Designing a nanobody against the G domain of MnmE

An isoleucine on a helix, flanked by glutamates, offered a hydrophobic foothold in an otherwise largely polar site. It belonged to the target, the TrmE-type G domain of the tRNA modification GTPase MnmE from Nitratiruptor sp.

Target sequence: GFKVAIIGKPNTGKSSLLNALLDYERAIVSDIAGTTRDTIEESVRIGTHLVRFVDTAGIREAHDTIEKIGIERSIQAIEESDIVIAMFDASKPLDAEDKKILELIESYKDQKEFIVVANKVDKGKHLDLSDFDALYMSVKKEITPLTQKLQKLLD

Starting nanobody (VHH): QWQLVESGGGLVQAGGSLRLSCTASGFTFSRYFMGWYRQTAGNEREWVAFITYGGPIVYADSVKGRFTISRDNAKNTVYLQMNSLKPEDTAVYYCAAFGLGSDGDSWGQGTPVTVSS

Backbone model:
Amino acid sequence: GFKVAIIGKPNTGKSSLLNALLDYERAIVSDIAGTTRDTIEESVRIGTHLVRFVDTAGIREAHDTIEKIGIERSIQAIEESDIVIAMFDASKPLDAEDKKILELIESYKDQKEFIVVANKVDKGKHLDLSDFDALYMSVKKEITPLTQKLQKLLD
Amino acid sequence: QWQLVESGGGLVQAGGSLRLSCTASGFTFSRYFMGWYRQTAGNEREWVAFITYGGPIVYADSVKGRFTISRDNAKNTVYLQMNSLKPEDTAVYYCAAFGLGSDGDSWGQGTPVTVSS
């Protein structure tokens, strides 16, 4: 299966997206006793493809709080994955942390597949990420644009 | 059983240069991405530069254009060339290695750098 990472600043909705994707179509994977339970809980089917999420414990523990997520953790997630979903808060202007994530995307674009998501459009739209072909959405309301793009990349 | 040892720190005049080295032992260096951090008294440790195996190099804005990170996988060594040093670069500099999956992270003991005006 394909490995997917979700990166972004705290409070961009990473845990909400992970939960929405896992609820989309939870995959049942072949089990080897005692080794696949986390895989079953952290996998989703997109079309005919199995998708596994990288560092899901970190995404859930990466609080929607002010605590800074170190740039090294973003690099670690990118390196471990095939596809990277990069989360931004569309309701706020870019800050220095957002710009570092965009620099990472540019640096890795020839090595990894990126999907840029501008979340929280229901709270306003203050970002222009058109250069990154961003998906503008409110993850709490729908994820169809993302699941469709994932399926297209995997096909 | 792995170790990271920094060297090359010291006292230098503003405008001067230093080259820090970090040598790793006890693990396969080429499967880790490496970074330099620094910490001033009373402040959080801040990242300075990262270099990945086959991936990009990333610098903090405060050092961009002045510092250069590089690695020699055959020698299990990462370097930080620090040019045009300023008093605000005074800090203890730490080397770090970041593994993938469950390999974990490693930190050196630090090498102090003092830049006098």

All structures and outcomes described here were computed, and none was measured at the bench. Residues are numbered sequentially along each chain, without an antibody numbering scheme.

At the start, the binder's F50 in CDR2 lay against that isoleucine, target I75, and its neighbours I71 and E72. The binder's P56 rested on target S107 and Y108, while the CDR3 backbone hydrogen-bonded to target Q76 and E80. Each candidate was made from the best design so far, called the reference, and compared with it.

1. With F50E, predicted binding worsened. The binder's phenylalanine had covered target I71, E72 and I75, whereas the glutamate version could not be placed reliably. A negative charge was probably a poor match for two isoleucines and another glutamate. The starting design remained the reference.

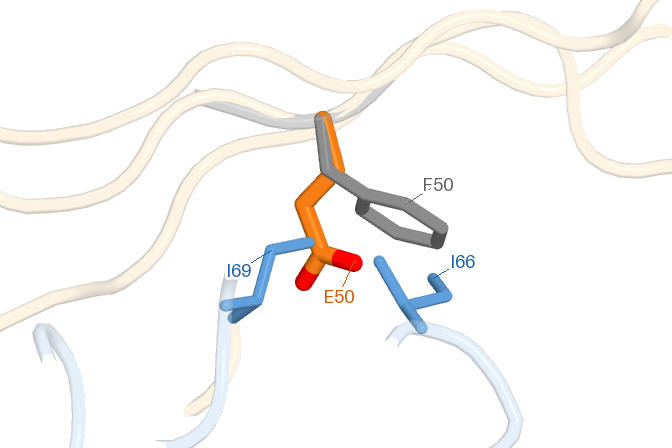
F50E near target I66 and I69, with the old binder laid onto the new pose, the old side chain gray, the new one orange and target residues blue. Here and below, any dashes link polar atoms that lie close in one sampled model; the description keeps to bonds found in a majority of the models.

2. The modelled interaction of the F50N and G101H candidate lost strength against the reference. No dependable pose emerged to show what became of F50's hydrophobic contacts or the backbone hydrogen bond from CDR3's G101 to target E80. Polar asparagine may have suited the isoleucines poorly, but the histidine could also have contributed. Neither edit was kept.

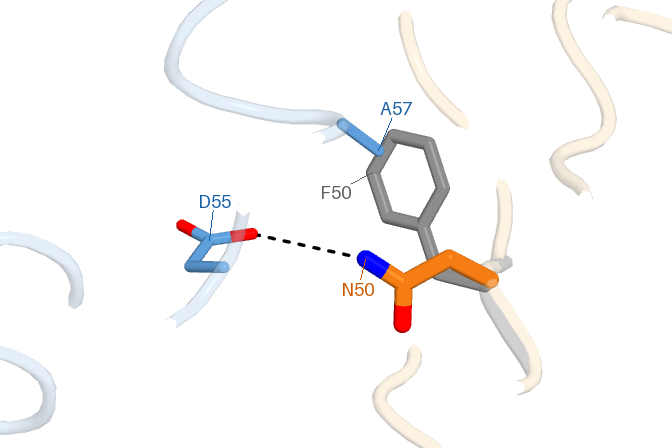
F50N near target D55 and A57, with the old binder overlaid on the new pose.

3. As I read it, F50I with G99T was a non-event for predicted binding. The binder's I50 still met target E72 and I75, though no longer I71, and T99 in CDR3 preserved the backbone hydrogen bond to target Q76. Binder F33 and F98 gained contacts with target E79 and Q76, respectively. This suggested that a nonpolar side chain without a ring could serve at position 50, at least alongside T99. The reference stayed unchanged.

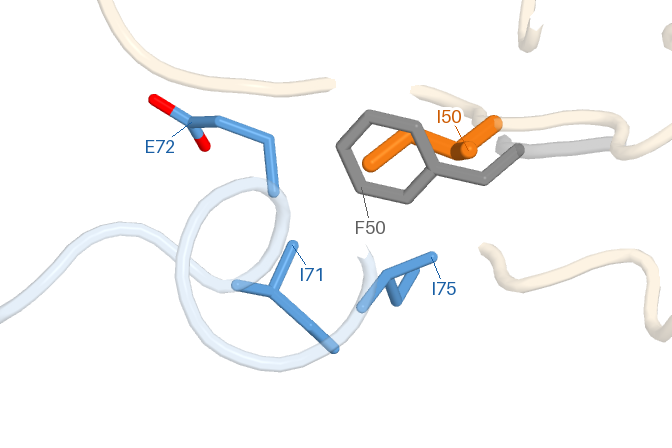
F50I with target I71, E72 and I75.

4. With L100I, computed binding held. In CDR3, the leucine had only grazed target Q76, E79 and E80, while isoleucine settled against both glutamates. Binder Y37 gained packing with target I69 and binder T52 with target E79, while binder F98 traded target E72 for Q76. The added contacts brought no clear advantage, and the edit was left behind.

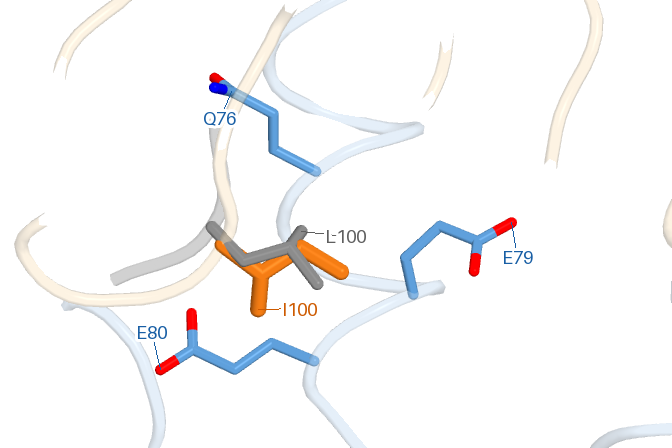
L100I with target Q76, E79 and E80.

5. The candidate carrying F33L and F98N made a weaker predicted interaction than the reference. F33 in CDR1 had lain against target E72, I75 and Q76, and F98 in CDR3 against target E72. With both rings gone, the binder's placement became uncertain. Lost packing was a plausible cause, though neither edit could be singled out, and both were dropped.

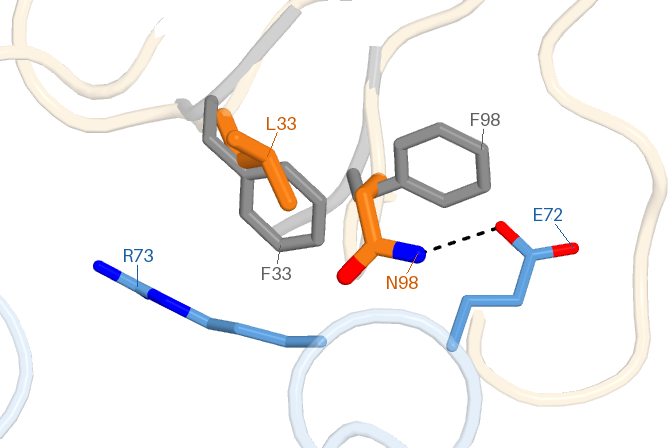
F33L and F98N near target E72 and R73, with the old binder overlaid on the new pose.

6. I took F33V with F50Y as a loss for predicted binding. Both binder phenylalanines had touched target E72 and I75, and their replacements yielded no trustworthy pose. Tyrosine's hydroxyl may have been unwelcome beside the isoleucines, or valine may have fitted poorly at position 33. The reference stood.

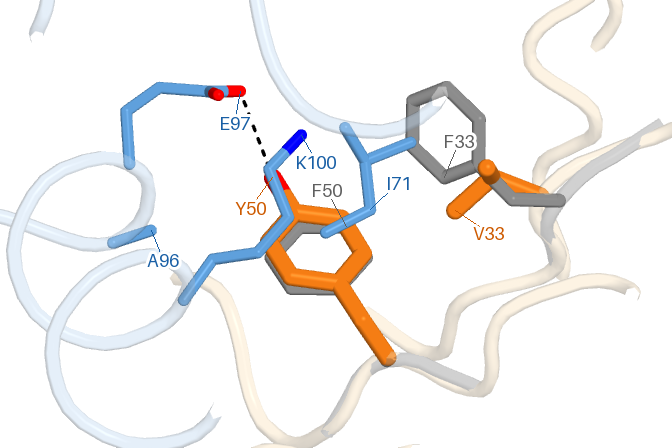
F50Y and F33V near target I71, A96, E97 and K100, with the old binder overlaid on the new pose.

7. With G101Y, predicted binding improved. This CDR3 residue kept its backbone hydrogen bond to target E80 and now also packed against that glutamate. A glutamate has nonpolar methylene groups beneath its charged tip, and the tyrosine probably helped by covering surface that glycine could not reach. This candidate became the reference.

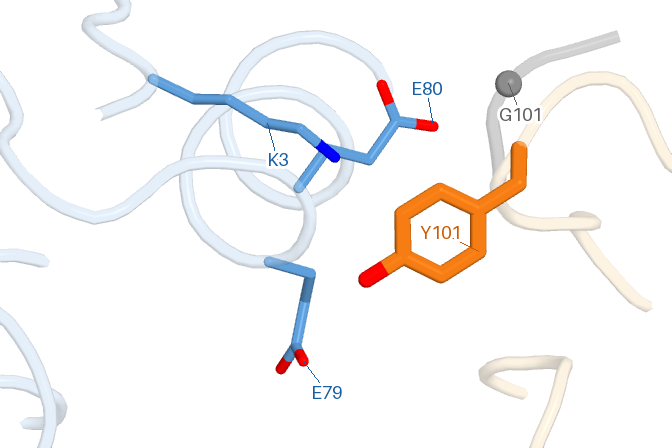
G101Y with target K3, E79 and E80.

8. The modelled interaction of the D105H candidate lost a great deal of strength against the reference. The binder's D105, in CDR3, had made no consistent target contact, and the histidine version had no reliable placement. The contacts did not explain so large a loss, although the aspartate may have supported the loop's shape. D105 was retained.

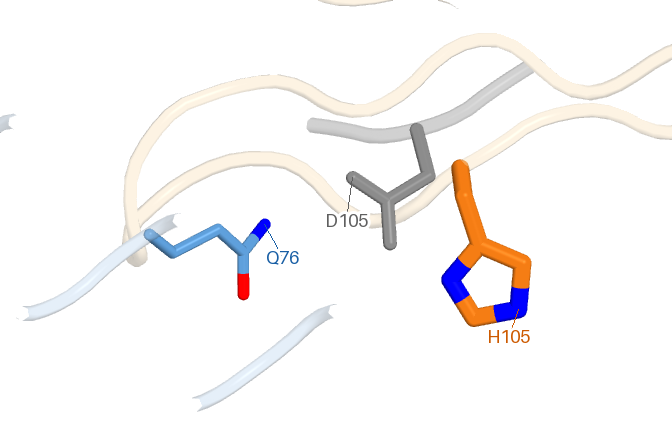
D105H with target Q76.

9. To my eye, G54S with V58I was a gain for predicted binding. Within CDR2, position 54 only brushed target Q111, both in the reference and after the edit. Binder V58 had scarcely reached target K100 and L104, but I58 nestled against target I75 and L104. Its extra carbon plausibly filled hydrophobic space, though the pairing left the credit unresolved. Both edits entered the reference.

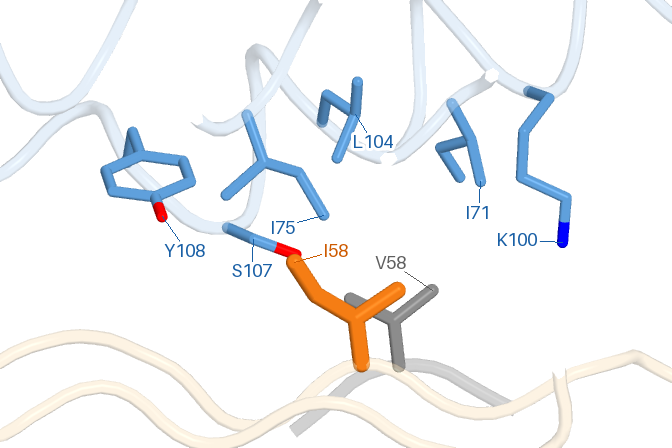
V58I with target I71, I75, K100, L104, S107 and Y108.

10. With P56I, computed binding worsened sharply. The CDR2 proline had rested on target S107 and Y108, and the isoleucine candidate could not be positioned with confidence. Proline restricts the backbone as well as offering a nonpolar surface, so hydrophobicity alone was apparently no substitute. The edit was discarded.

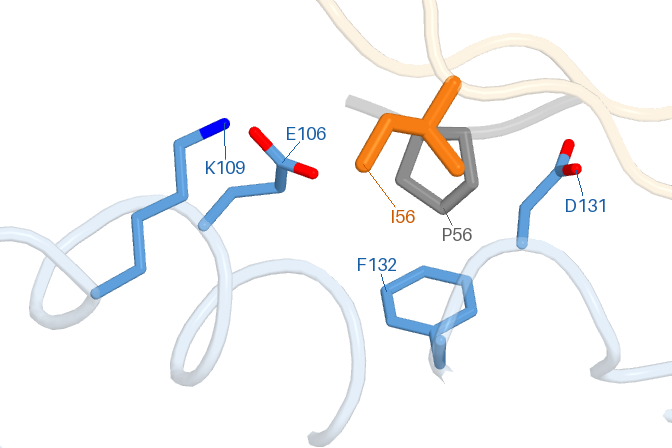
P56I near target E106, K109, D131 and F132, with the old binder overlaid on the new pose.

11. The P56A and L100I candidate made a far weaker predicted interaction than the reference. Binder P56 had contacted target S107 and Y108, and binder L100 by now lay against target Q76, E79 and E80. The new pose was too uncertain to interpret. Because L100I had been neutral earlier and P56I very costly, suspicion fell on losing the proline, although L100I had been tested in a different background. Neither edit went forward.

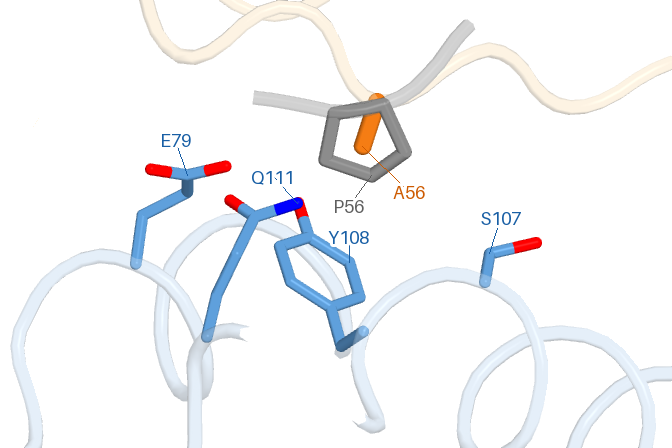
P56A with target E79, S107, Y108 and Q111.

12. I counted F33T with Y53I as a gain for predicted binding. In CDR1, T33 gave up the ring's packing on target E72, I75 and Q76 and only skimmed I75 and E79. In CDR2, I53 lightly touched target E79, where tyrosine had had no steady partner. Nearby, binder T52 gained packing and a hydrogen bond with target Y108 relative to the reference, and the backbone of binder S54 bonded to target E79. The edits may together have let CDR2 seat more snugly, and both were carried forward.

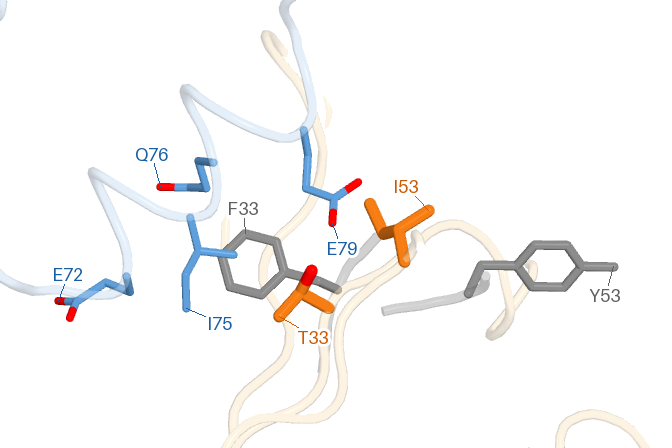
F33T and Y53I with target E72, I75, Q76 and E79.

13. The modelled interaction of the I57A candidate fell far below the reference in strength. The binder's I57, in CDR2, had made only glancing contact with target S107, yet alanine left no convincing pose. That contact hardly accounted for the result; perhaps the larger side chain braced the loop. I57 stayed.

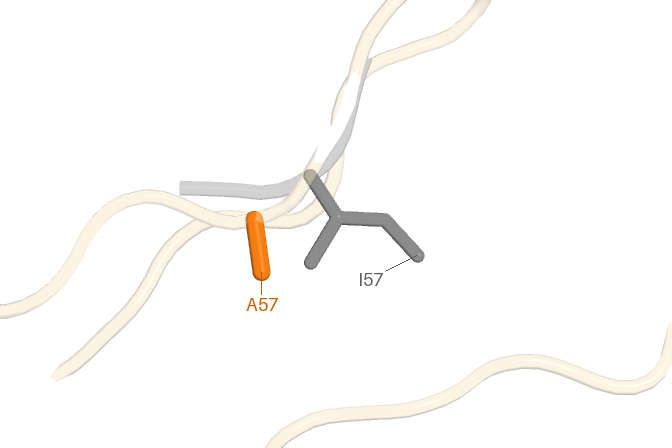
I57A, with no target residue close enough to be drawn.

14. With I53Y and Y101G, both returns to starting residues, predicted binding worsened. Binder position 53 still only grazed target E79, but G101 lost the tyrosine's packing and backbone hydrogen bond with target E80. Binder F98 and L100 also lost packing with target E72 and E80, respectively. A new salt bridge from binder E44 to target K68 and a hydrogen bond from binder S54 to target Q111 did not compensate. The result fitted the earlier benefit of Y101 without isolating it, and the reference was kept.

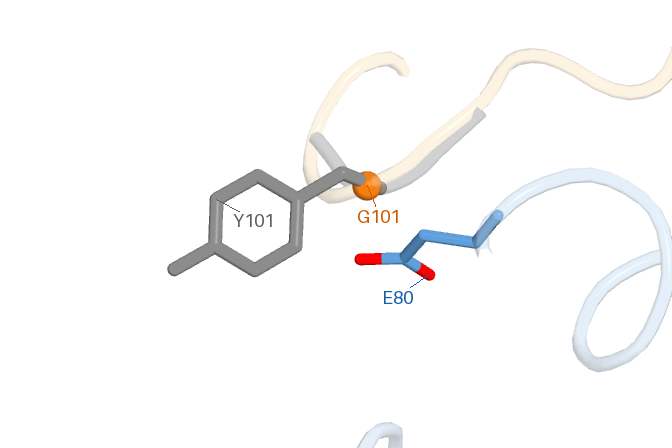
Y101G with target E80.

The best design was candidate 12, carrying F33T, Y53I, G54S, V58I and G101Y. It was predicted to bind far better than the start, with moderate confidence in its modelled interface.

Final sequence: QWQLVESGGGLVQAGGSLRLSCTASGFTFSRYTMGWYRQTAGNEREWVAFITISGPIIYADSVKGRFTISRDNAKNTVYLQMNSLKPEDTAVYYCAAFGLYSDGDSWGQGTPVTVSS

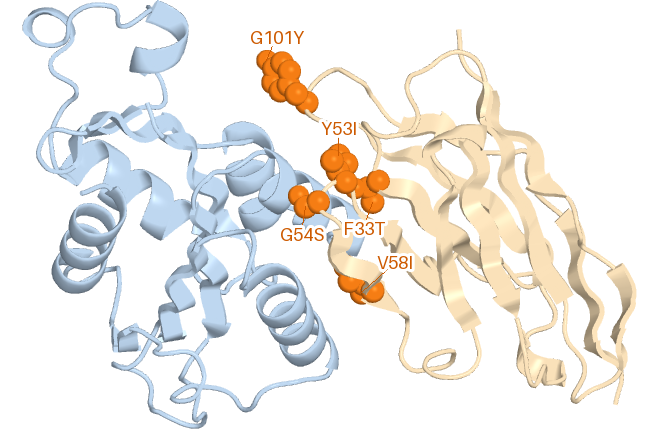
The whole final complex, with the target pale blue, the binder pale orange and side chains that differ from the start as orange spheres.

For this target, the predictions favored nonpolar side chains over its I71, I75 and L104, supplied by binder W47, F50 and I58, and a proline at binder position 56 against target S107 and Y108. Polar partners surrounded that patch: binder Y37 bonded to target E72, the small hydroxyl-bearing T52 and S54 to target E79, and binder D61 and K64 formed salt bridges with target K100 and E103. In CDR3, the predictions favored backbone hydrogen bonds to target Q76 and E80, with tyrosine at position 101 adding packing. They argued against charged or polar replacements for binder F50, against replacing P56, and against treating binder I57 or D105, which finally bonded to target Q76, as dispensable because their contacts had looked sparse.